Engineer: The target is a polyketide cyclase from Fusobacterium, possibly a single domain of it: MIFSIEKTFDFDIKIVWNVITNFKKYHWRSELSRVDIINEKEFIEVTKDGYLTNFKIIKEEKFKYLEFKINNSNLEGYWKGEFLVENGKTKIKFVEDLKAKKTWLTPILKIYVKRQQKIYMKNLEKYLYENVNKLGV

The starting binder is this nanobody, numbered sequentially along its chain: QVQLVESGGGLVQAGGSLRLSCAASGFTDKKFMMYWYRQAPGKEREWVAAIFDKDGDTEYADSVKGRFTISRDNAKNTVYLQMNSLKPEDTAVYYCYVPLSENYWGQGTQVTVSA

Co-folded model of the target and the binder:
Amino acid sequence: MIFSIEKTFDFDIKIVWNVITNFKKYHWRSELSRVDIINEKEFIEVTKDGYLTNFKIIKEEKFKYLEFKINNSNLEGYWKGEFLVENGKTKIKFVEDLKAKKTWLTPILKIYVKRQQKIYMKNLEKYLYENVNKLGV
Amino acid sequence: QVQLVESGGGLVQAGGSLRLSCAASGFTDKKFMMYWYRQAPGKEREWVAAIFDKDGDTEYADSVKGRFTISRDNAKNTVYLQMNSLKPEDTAVYYCYVPLSENYWGQGTQVTVSA
Repeated sequence: MIFSIEKTFDFDIKIVWNVITNFKKYHWRSELSRVDIINEKEFIEVTKDGYLTNFKIIKEEKFKYLEFKINNSNLEGYWKGEFLVENGKTKIKFVEDLKAKKTWLTPILKIYVKRQQKIYMKNLEKYLYENVNKLGV
Repeated sequence: QVQLVESGGGLVQAGGSLRLSCAASGFTDKKFMMYWYRQAPGKEREWVAAIFDKDGDTEYADSVKGRFTISRDNAKNTVYLQMNSLKPEDTAVYYCYVPLSENYWGQGTQVTVSA
């Protein structure tokens, strides 16, 4: 199952990158109750429903590319993020390549992941405008 | 203890209606996504409907879209499945399901739709 989402932000790429990669500062993520840092390459996201997902950094090219391995009780796979400067704006493209651990989970995971991608982008946009625009004015 | 209990199944003629209930207990104060699944004899479980927390957003399988409606009563901690225009192919055991860190299933309720 492949899920992709793109969005362009009128913000400097360094700002967008730093918000996304600062896993400890997750308060802008409406679906998370906690992030547990395991080591410099691993963290666990805990949703407000108590669902745990392990993330392992596989590749990081500062301001360009970020890749995680994802694992939880229902799915496994990869999250990939590309960061580009286009016309003085930051374009991000996220791709999730995920496999359900049970075949009957596939329909609900398809819905869940699409929903989570949209929520993430909405949260990110809101946070950037509320914090960077305020400081940049 | 965590429990999901379905009720409201039965025998109905094609074109009729039924309302299923899923009562949830033993969960902490957090709300969670709830799903309806069904399993016909000799088939794998298939997803039917979903209701998301807080927003009340809903999703349906194509086979039931326009005929079934999922809803939630947060005060009663209960999810409903209103099934209208029932067809013989809707005959199955219906389960409610909560995919948290553990997978919680109800015991199921039988729905039988006669021609």

Analyst: All structures and outcomes here are computed rather than measured, so real binding may differ.

Engineer: Does S101N, in CDR3, make this binder stickier to the target?

Analyst: Yes, it is predicted to be stickier. The binder's Ser101 only grazes the target's Gly50, Tyr51, Leu52 and Ser73. Asn101 hydrogen-bonds to the backbone of Gly50 and Leu52, rests against Tyr51 and makes a backbone hydrogen bond to Ser73. The binder's Leu100 also gains a backbone hydrogen bond to the target's Asn74. The longer amide probably reaches backbone groups that serine cannot. This design becomes the parent.

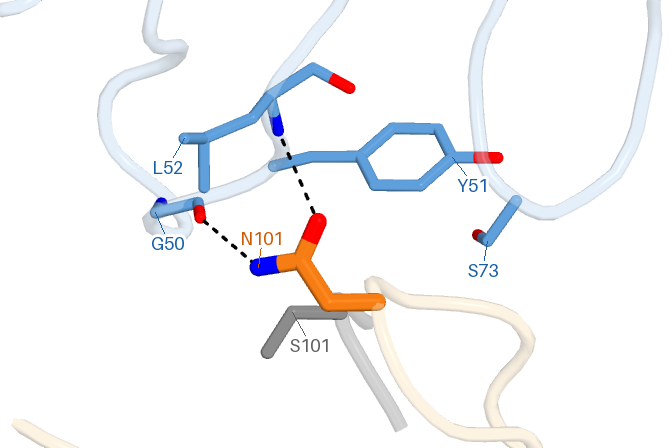
S101N beside the target's Gly50, Tyr51, Leu52 and Ser73, with the old side chain gray, the new one orange and target residues blue. Only one of the repeated predictions is pictured each time, with dashes for its possible hydrogen bonds; the text counts only contacts that most of the models share.

Engineer: In what direction, if any, would N103D in CDR3 move binding?

Analyst: Upward, by prediction. The binder's Asn103 hydrogen-bonds to the target's Asn74, whereas Asp103 lies against the target's Lys102 and forms a salt bridge with it. That charge pair seems to outweigh both the old hydrogen bond and a lost contact between the binder's Phe32 and the target's Asp49. N103D joins S101N in the parent.

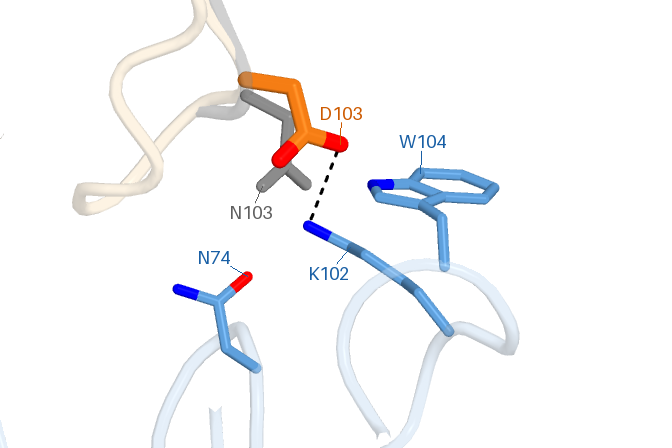
N103D with the target's Asn74, Lys102 and Trp104.

Engineer: Would you expect D53K/Y97H/P99A, spanning CDR2 and CDR3, to destabilise the complex?

Analyst: Yes, I expect severe destabilisation. In the parent, Asp53 forms a salt bridge with the target's Arg115, Tyr97 hydrogen-bonds to the target's Trp104, and both Tyr97 and Pro99 touch the target's Leu105. The mutant cannot be placed reliably on the target, so its contacts are unknown and no single mutation can be blamed.

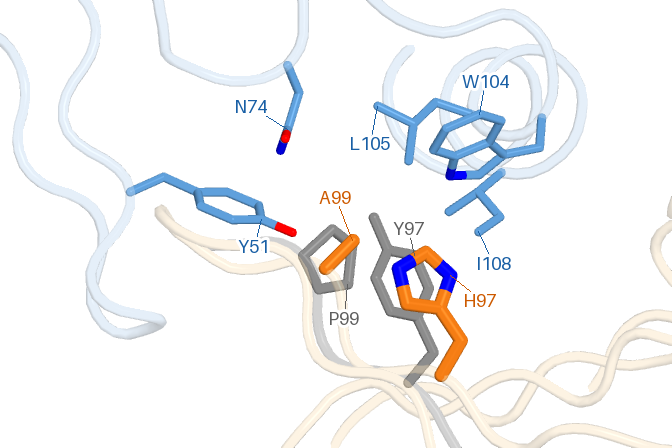
P99A and Y97H near the target's Trp104, Leu105 and Ile108.

Engineer: Rate D29S, in CDR1, as positive, negative or null for affinity.

Analyst: Null is the prediction. The binder's Asp29 sits against the target's Lys48 and Asp49, while Ser29 hydrogen-bonds to Asp49. This looks like an even trade on a charged loop, and the parent keeps Asp29.

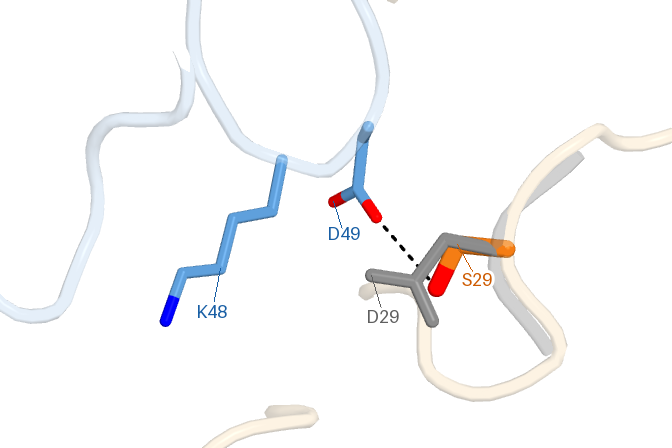
D29S beside the target's Lys48 and Asp49.

Engineer: Does Y35L/F52L/L100M, one mutation in each CDR, make the binder stickier?

Analyst: No, it is modelled as less sticky. The binder's Leu35 still meets the target's Ile108, as tyrosine does. Its Leu52 keeps the target's Arg115 but loses Ile111. Its Met100 retains the backbone hydrogen bonds and contact with the target's Asp49, but loses Tyr51. Thinner hydrophobic packing may be the cause, though the three effects cannot be separated.

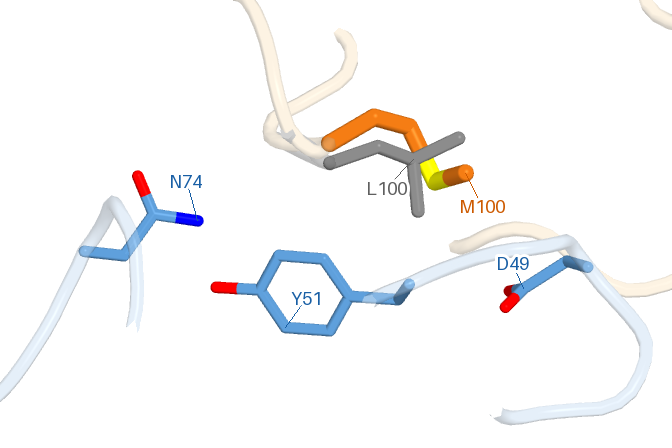
L100M among the target's Asp49, Tyr51 and Asn74.

Engineer: Which way, if any, would Y35D/E59K/Y97R, again across all three CDRs, move binding?

Analyst: Sharply downward, in the prediction. The parent's Tyr35, Glu59 and Tyr97 together cover the target's Trp104, Leu105, Ile108 and Ile111. No dependable arrangement emerges for the mutant. Replacing two aromatic rings with charges probably suits that hydrophobic helical surface poorly.

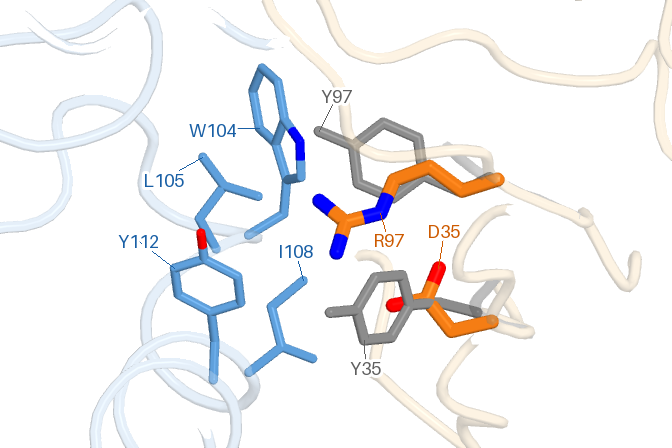
Y97R and Y35D laid onto the parent's pose, near the target's Trp104, Leu105, Ile108 and Tyr112.

Engineer: Would you expect E59F, in CDR2, to destabilise the complex?

Analyst: No, predicted stability stays about the same. Both side chains lean on the target's Ile111. Contacts appear elsewhere, including the binder's Tyr37 with the target's Ile108 and the binder's Phe52 with the target's Tyr112, so the lack of benefit is unexplained. The parent keeps Glu59.

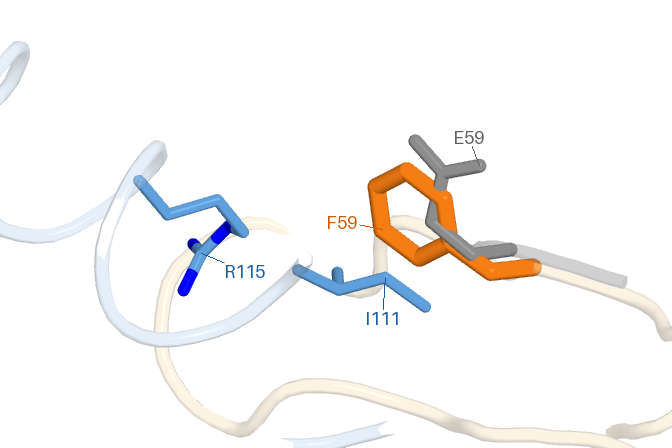
E59F with the target's Ile111 and Arg115.

Engineer: Is Y35W, in CDR1, positive, negative or null for affinity?

Analyst: Negative, as modelled. The binder's Trp35 keeps tyrosine's contact with the target's Ile108 and also reaches Leu105, but the binder's Pro99 loses its hold on that same leucine. The bulkier ring may be crowding CDR3 away. Tyr35 stays.

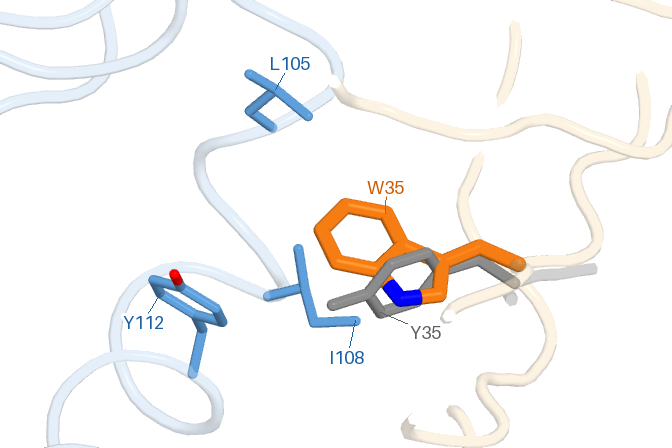
Y35W against the target's Leu105, Ile108 and Tyr112.

Engineer: Does T28P, also in CDR1, make the binder stickier?

Analyst: No, it is predicted to be about equally sticky. The binder's Thr28 has no lasting contact with the target, while Pro28 settles against the target's Asp49. That addition appears too small to matter here, so the parent is unchanged.

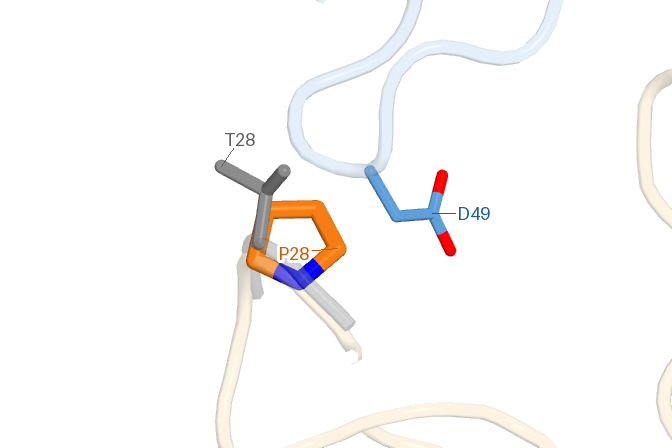
T28P beside the target's Asp49.

Engineer: In what direction, if any, would D53G/K54E/P99V, in CDR2 and CDR3, move binding?

Analyst: Predicted binding stays put. Removing the binder's Asp53 removes a salt bridge to the target's Arg115, but also a like charge near its Glu31. The binder's Lys54 only brushes Arg115, and Glu54 finds no steady partner. Val99 keeps proline's contact with the target's Leu105 and adds Asn74. The gains and losses may cancel, and none of these mutations is kept.

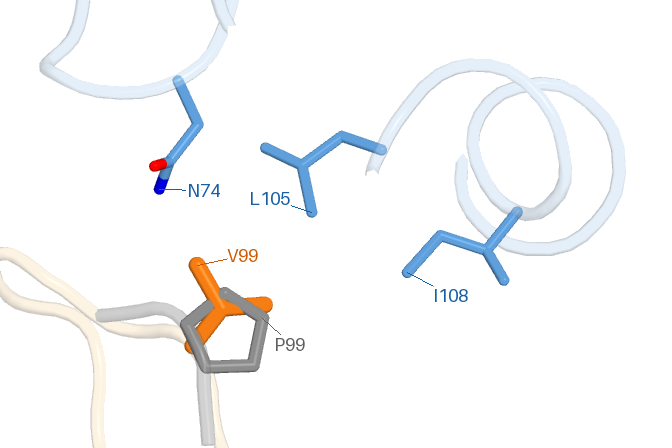
P99V with the target's Asn74, Leu105 and Ile108.

Engineer: Would you expect F32P, in CDR1, to destabilise the complex?

Analyst: No, I expect about the same stability. In this parent, Phe32 hardly reaches the target's Asp49, and the same goes for proline. There seems to be little to lose or gain, and Phe32 remains.

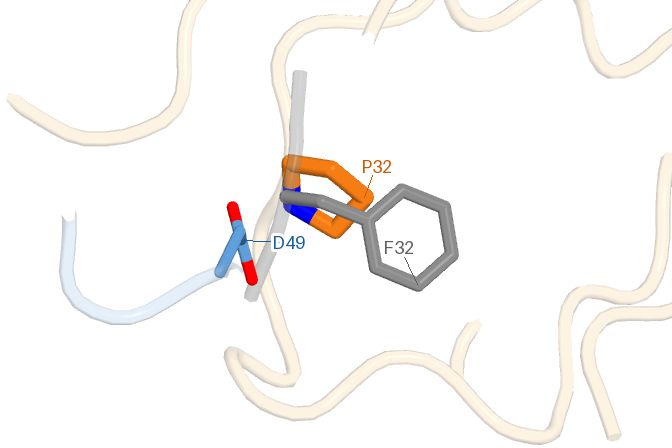
F32P near the target's Asp49.

Engineer: Rate T28P/F52L/K54D, in CDR1 and CDR2, for affinity.

Analyst: Positive, by prediction. The binder's Pro28 adds contact with the target's Asp49. The binder's Leu52 gives up phenylalanine's packing on the target's Ile111 and Arg115, only skimming Ile111, and Asp54 loses lysine's faint touch on Arg115. Around them, the binder's Met33 and Asp53 now press against that arginine, and its Asp57 switches its salt bridge from Arg115 to the target's Lys118.

The gain may come from this repacking and from a more acidic CDR2 facing a basic helix. T28P alone makes no clear difference, and the other two are not isolated, so the credit belongs to the set. All three enter the parent.

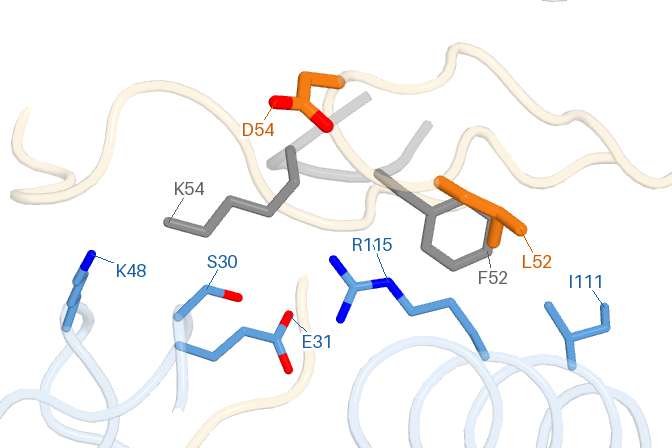
F52L and K54D with the target's Glu31, Lys48, Ile111 and Arg115.

Engineer: Does D53G, in CDR2, make this new parent stickier?

Analyst: No, it is modelled as about equally sticky. Glycine gives up the binder's salt bridge and close packing with the target's Arg115, but also removes a negative charge near the target's Glu31. Lost attraction and relieved repulsion plausibly balance. Asp53 stays.

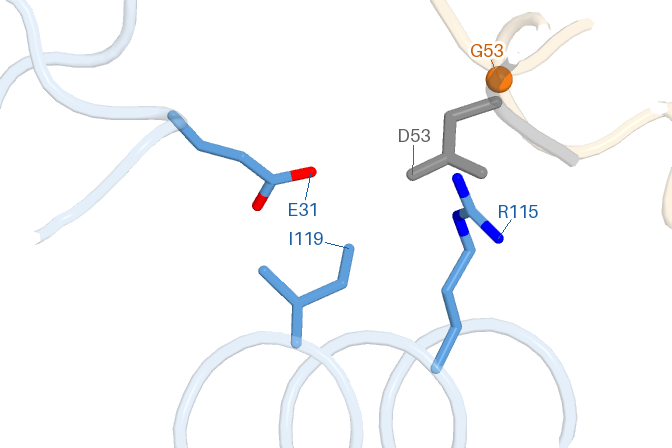
D53G among the target's Glu31, Arg115 and Ile119.

Engineer: Which way, if any, would D29W/Y35F/Y97F, in CDR1 and CDR3, move binding?

Analyst: Far downward, as computed. The binder's Trp29 loses aspartate's marginal contact with the target's Asp49. Both phenylalanines keep the tyrosines' packing, but Phe97 cannot make the hydrogen bond to the target's Trp104. The binder also loses Pro28's packing on the target's Asp49, Asp53's on Arg115, and Asp57's salt bridge to Lys118. The missing hydroxyls may matter, although the tryptophan could contribute too.

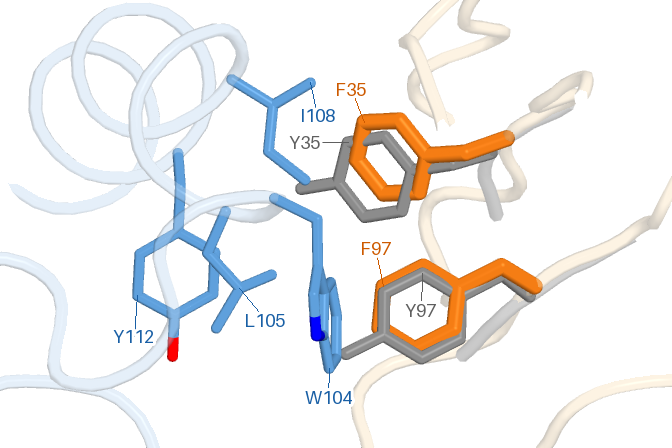
Y97F and Y35F against the target's Trp104, Leu105, Ile108 and Tyr112.

Engineer: Would F32P destabilise the complex now that CDR1 carries Pro28?

Analyst: No, predicted stability again holds level. Either side chain makes only glancing contact with the target's Asp49, which suggests that this position remains peripheral. The mutation is not kept.

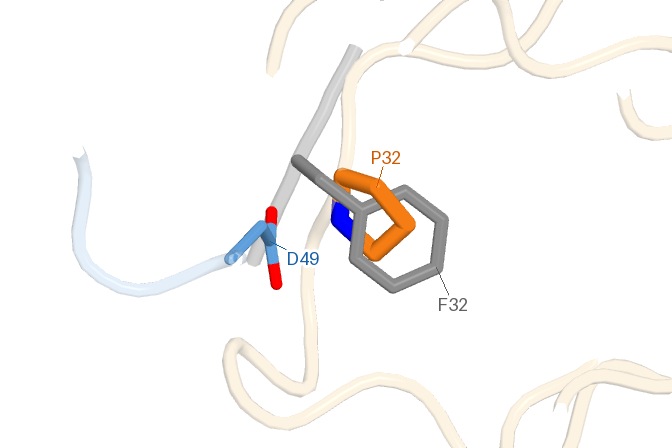
F32P beside the target's Asp49.

Engineer: Rate P99V on its own, in CDR3, for affinity.

Analyst: Negative is the prediction. The binder's Pro99 rests on the target's Leu105, whereas Val99 leaves it and only grazes Asn74. The binder's Pro28, Met33 and Leu100 also lose the target's Asp49, Tyr112 and Tyr51, respectively. Proline's rigidity may help position the loop. Valine does keep Leu105 in D53G/K54E/P99V, so its cost seems to depend on the surrounding sequence. Pro99 stays.

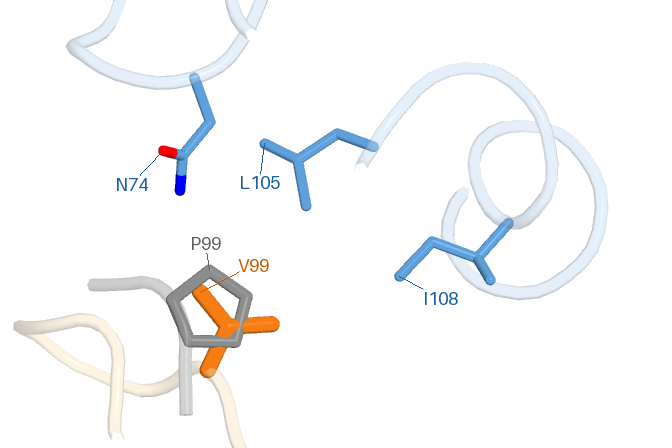
P99V near the target's Asn74, Leu105 and Ile108.

Engineer: Does P28D/L52V/Y97R, one mutation per CDR, make the binder stickier?

Analyst: No, it is predicted to be far less sticky. The binder's Asp28 loses the target's Asp49, and Arg97 loses the target's Trp104 and Leu105. Val52 meets the target's Arg115 instead of skimming Ile111. The binder shifts and picks up other contacts, but its Tyr37 no longer hydrogen-bonds to the backbone of Trp104. Losing Tyr97 is a plausible cause, though it is not isolated.

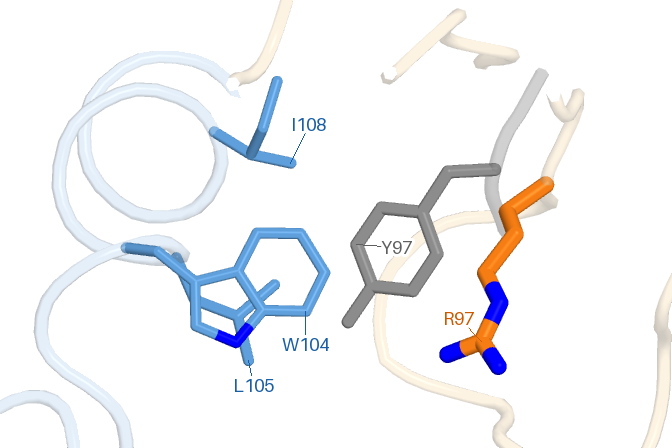
Y97R with the target's Trp104, Leu105 and Ile108.

Engineer: Which design comes out best overall?

Analyst: The one carrying T28P/F52L/K54D/S101N/N103D. Its interface is modelled with confidence, and it is predicted to bind far better than the starting nanobody: QVQLVESGGGLVQAGGSLRLSCAASGFPDKKFMMYWYRQAPGKEREWVAAILDDDGDTEYADSVKGRFTISRDNAKNTVYLQMNSLKPEDTAVYYCYVPLNEDYWGQGTQVTVSA

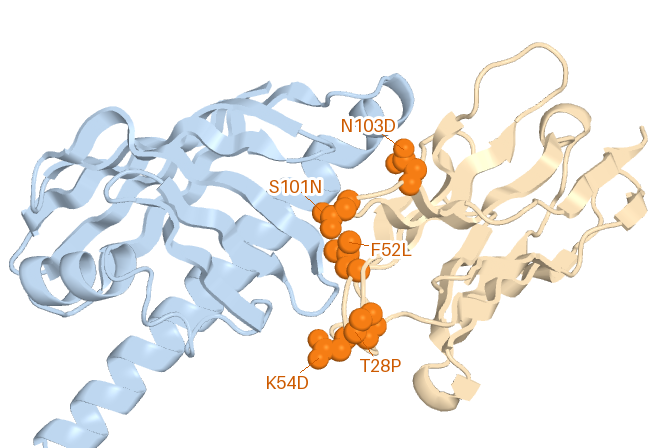
The final complex, with the target pale blue, the binder pale orange and the side chains that differ from the start as orange spheres.

Engineer: What does this target want from a binder?

Analyst: The predictions favor aromatic and hydrophobic cover over the target's helical patch of Trp104, Leu105, Pro107, Ile108, Ile111 and Tyr112. The binder supplies it through Met33, Tyr35, Tyr97 and Pro99, together with Tyr37, Trp47 and Trp105 from its framework. Tyrosine suits positions 37 and 97, where it both packs and hydrogen-bonds.

Beside that patch, they favor specific polar partners in CDR3: asparagine at 101 for the backbone of the target's Gly50 and Leu52, and aspartate at 103 for its Lys102. Each helps as a single mutation. An acidic CDR2 also appears to fit, with the binder's Asp53, Asp55 and Asp57 pairing with the target's Arg115, Lys122 and Lys118, although Asp53 is dispensable. Pro28, Leu52 and Asp54 in the binder are supported only as a group, while positions 29, 32 and 59 tolerate the single mutations tried without benefit.

The predictions argue against enlarging the binder's Tyr35 to tryptophan, swapping Pro99 alone for valine, or putting charges at positions 35 and 97. Above all, they favor keeping Tyr97: although it only ever changes alongside other residues, every design that replaces it is predicted to bind far more weakly.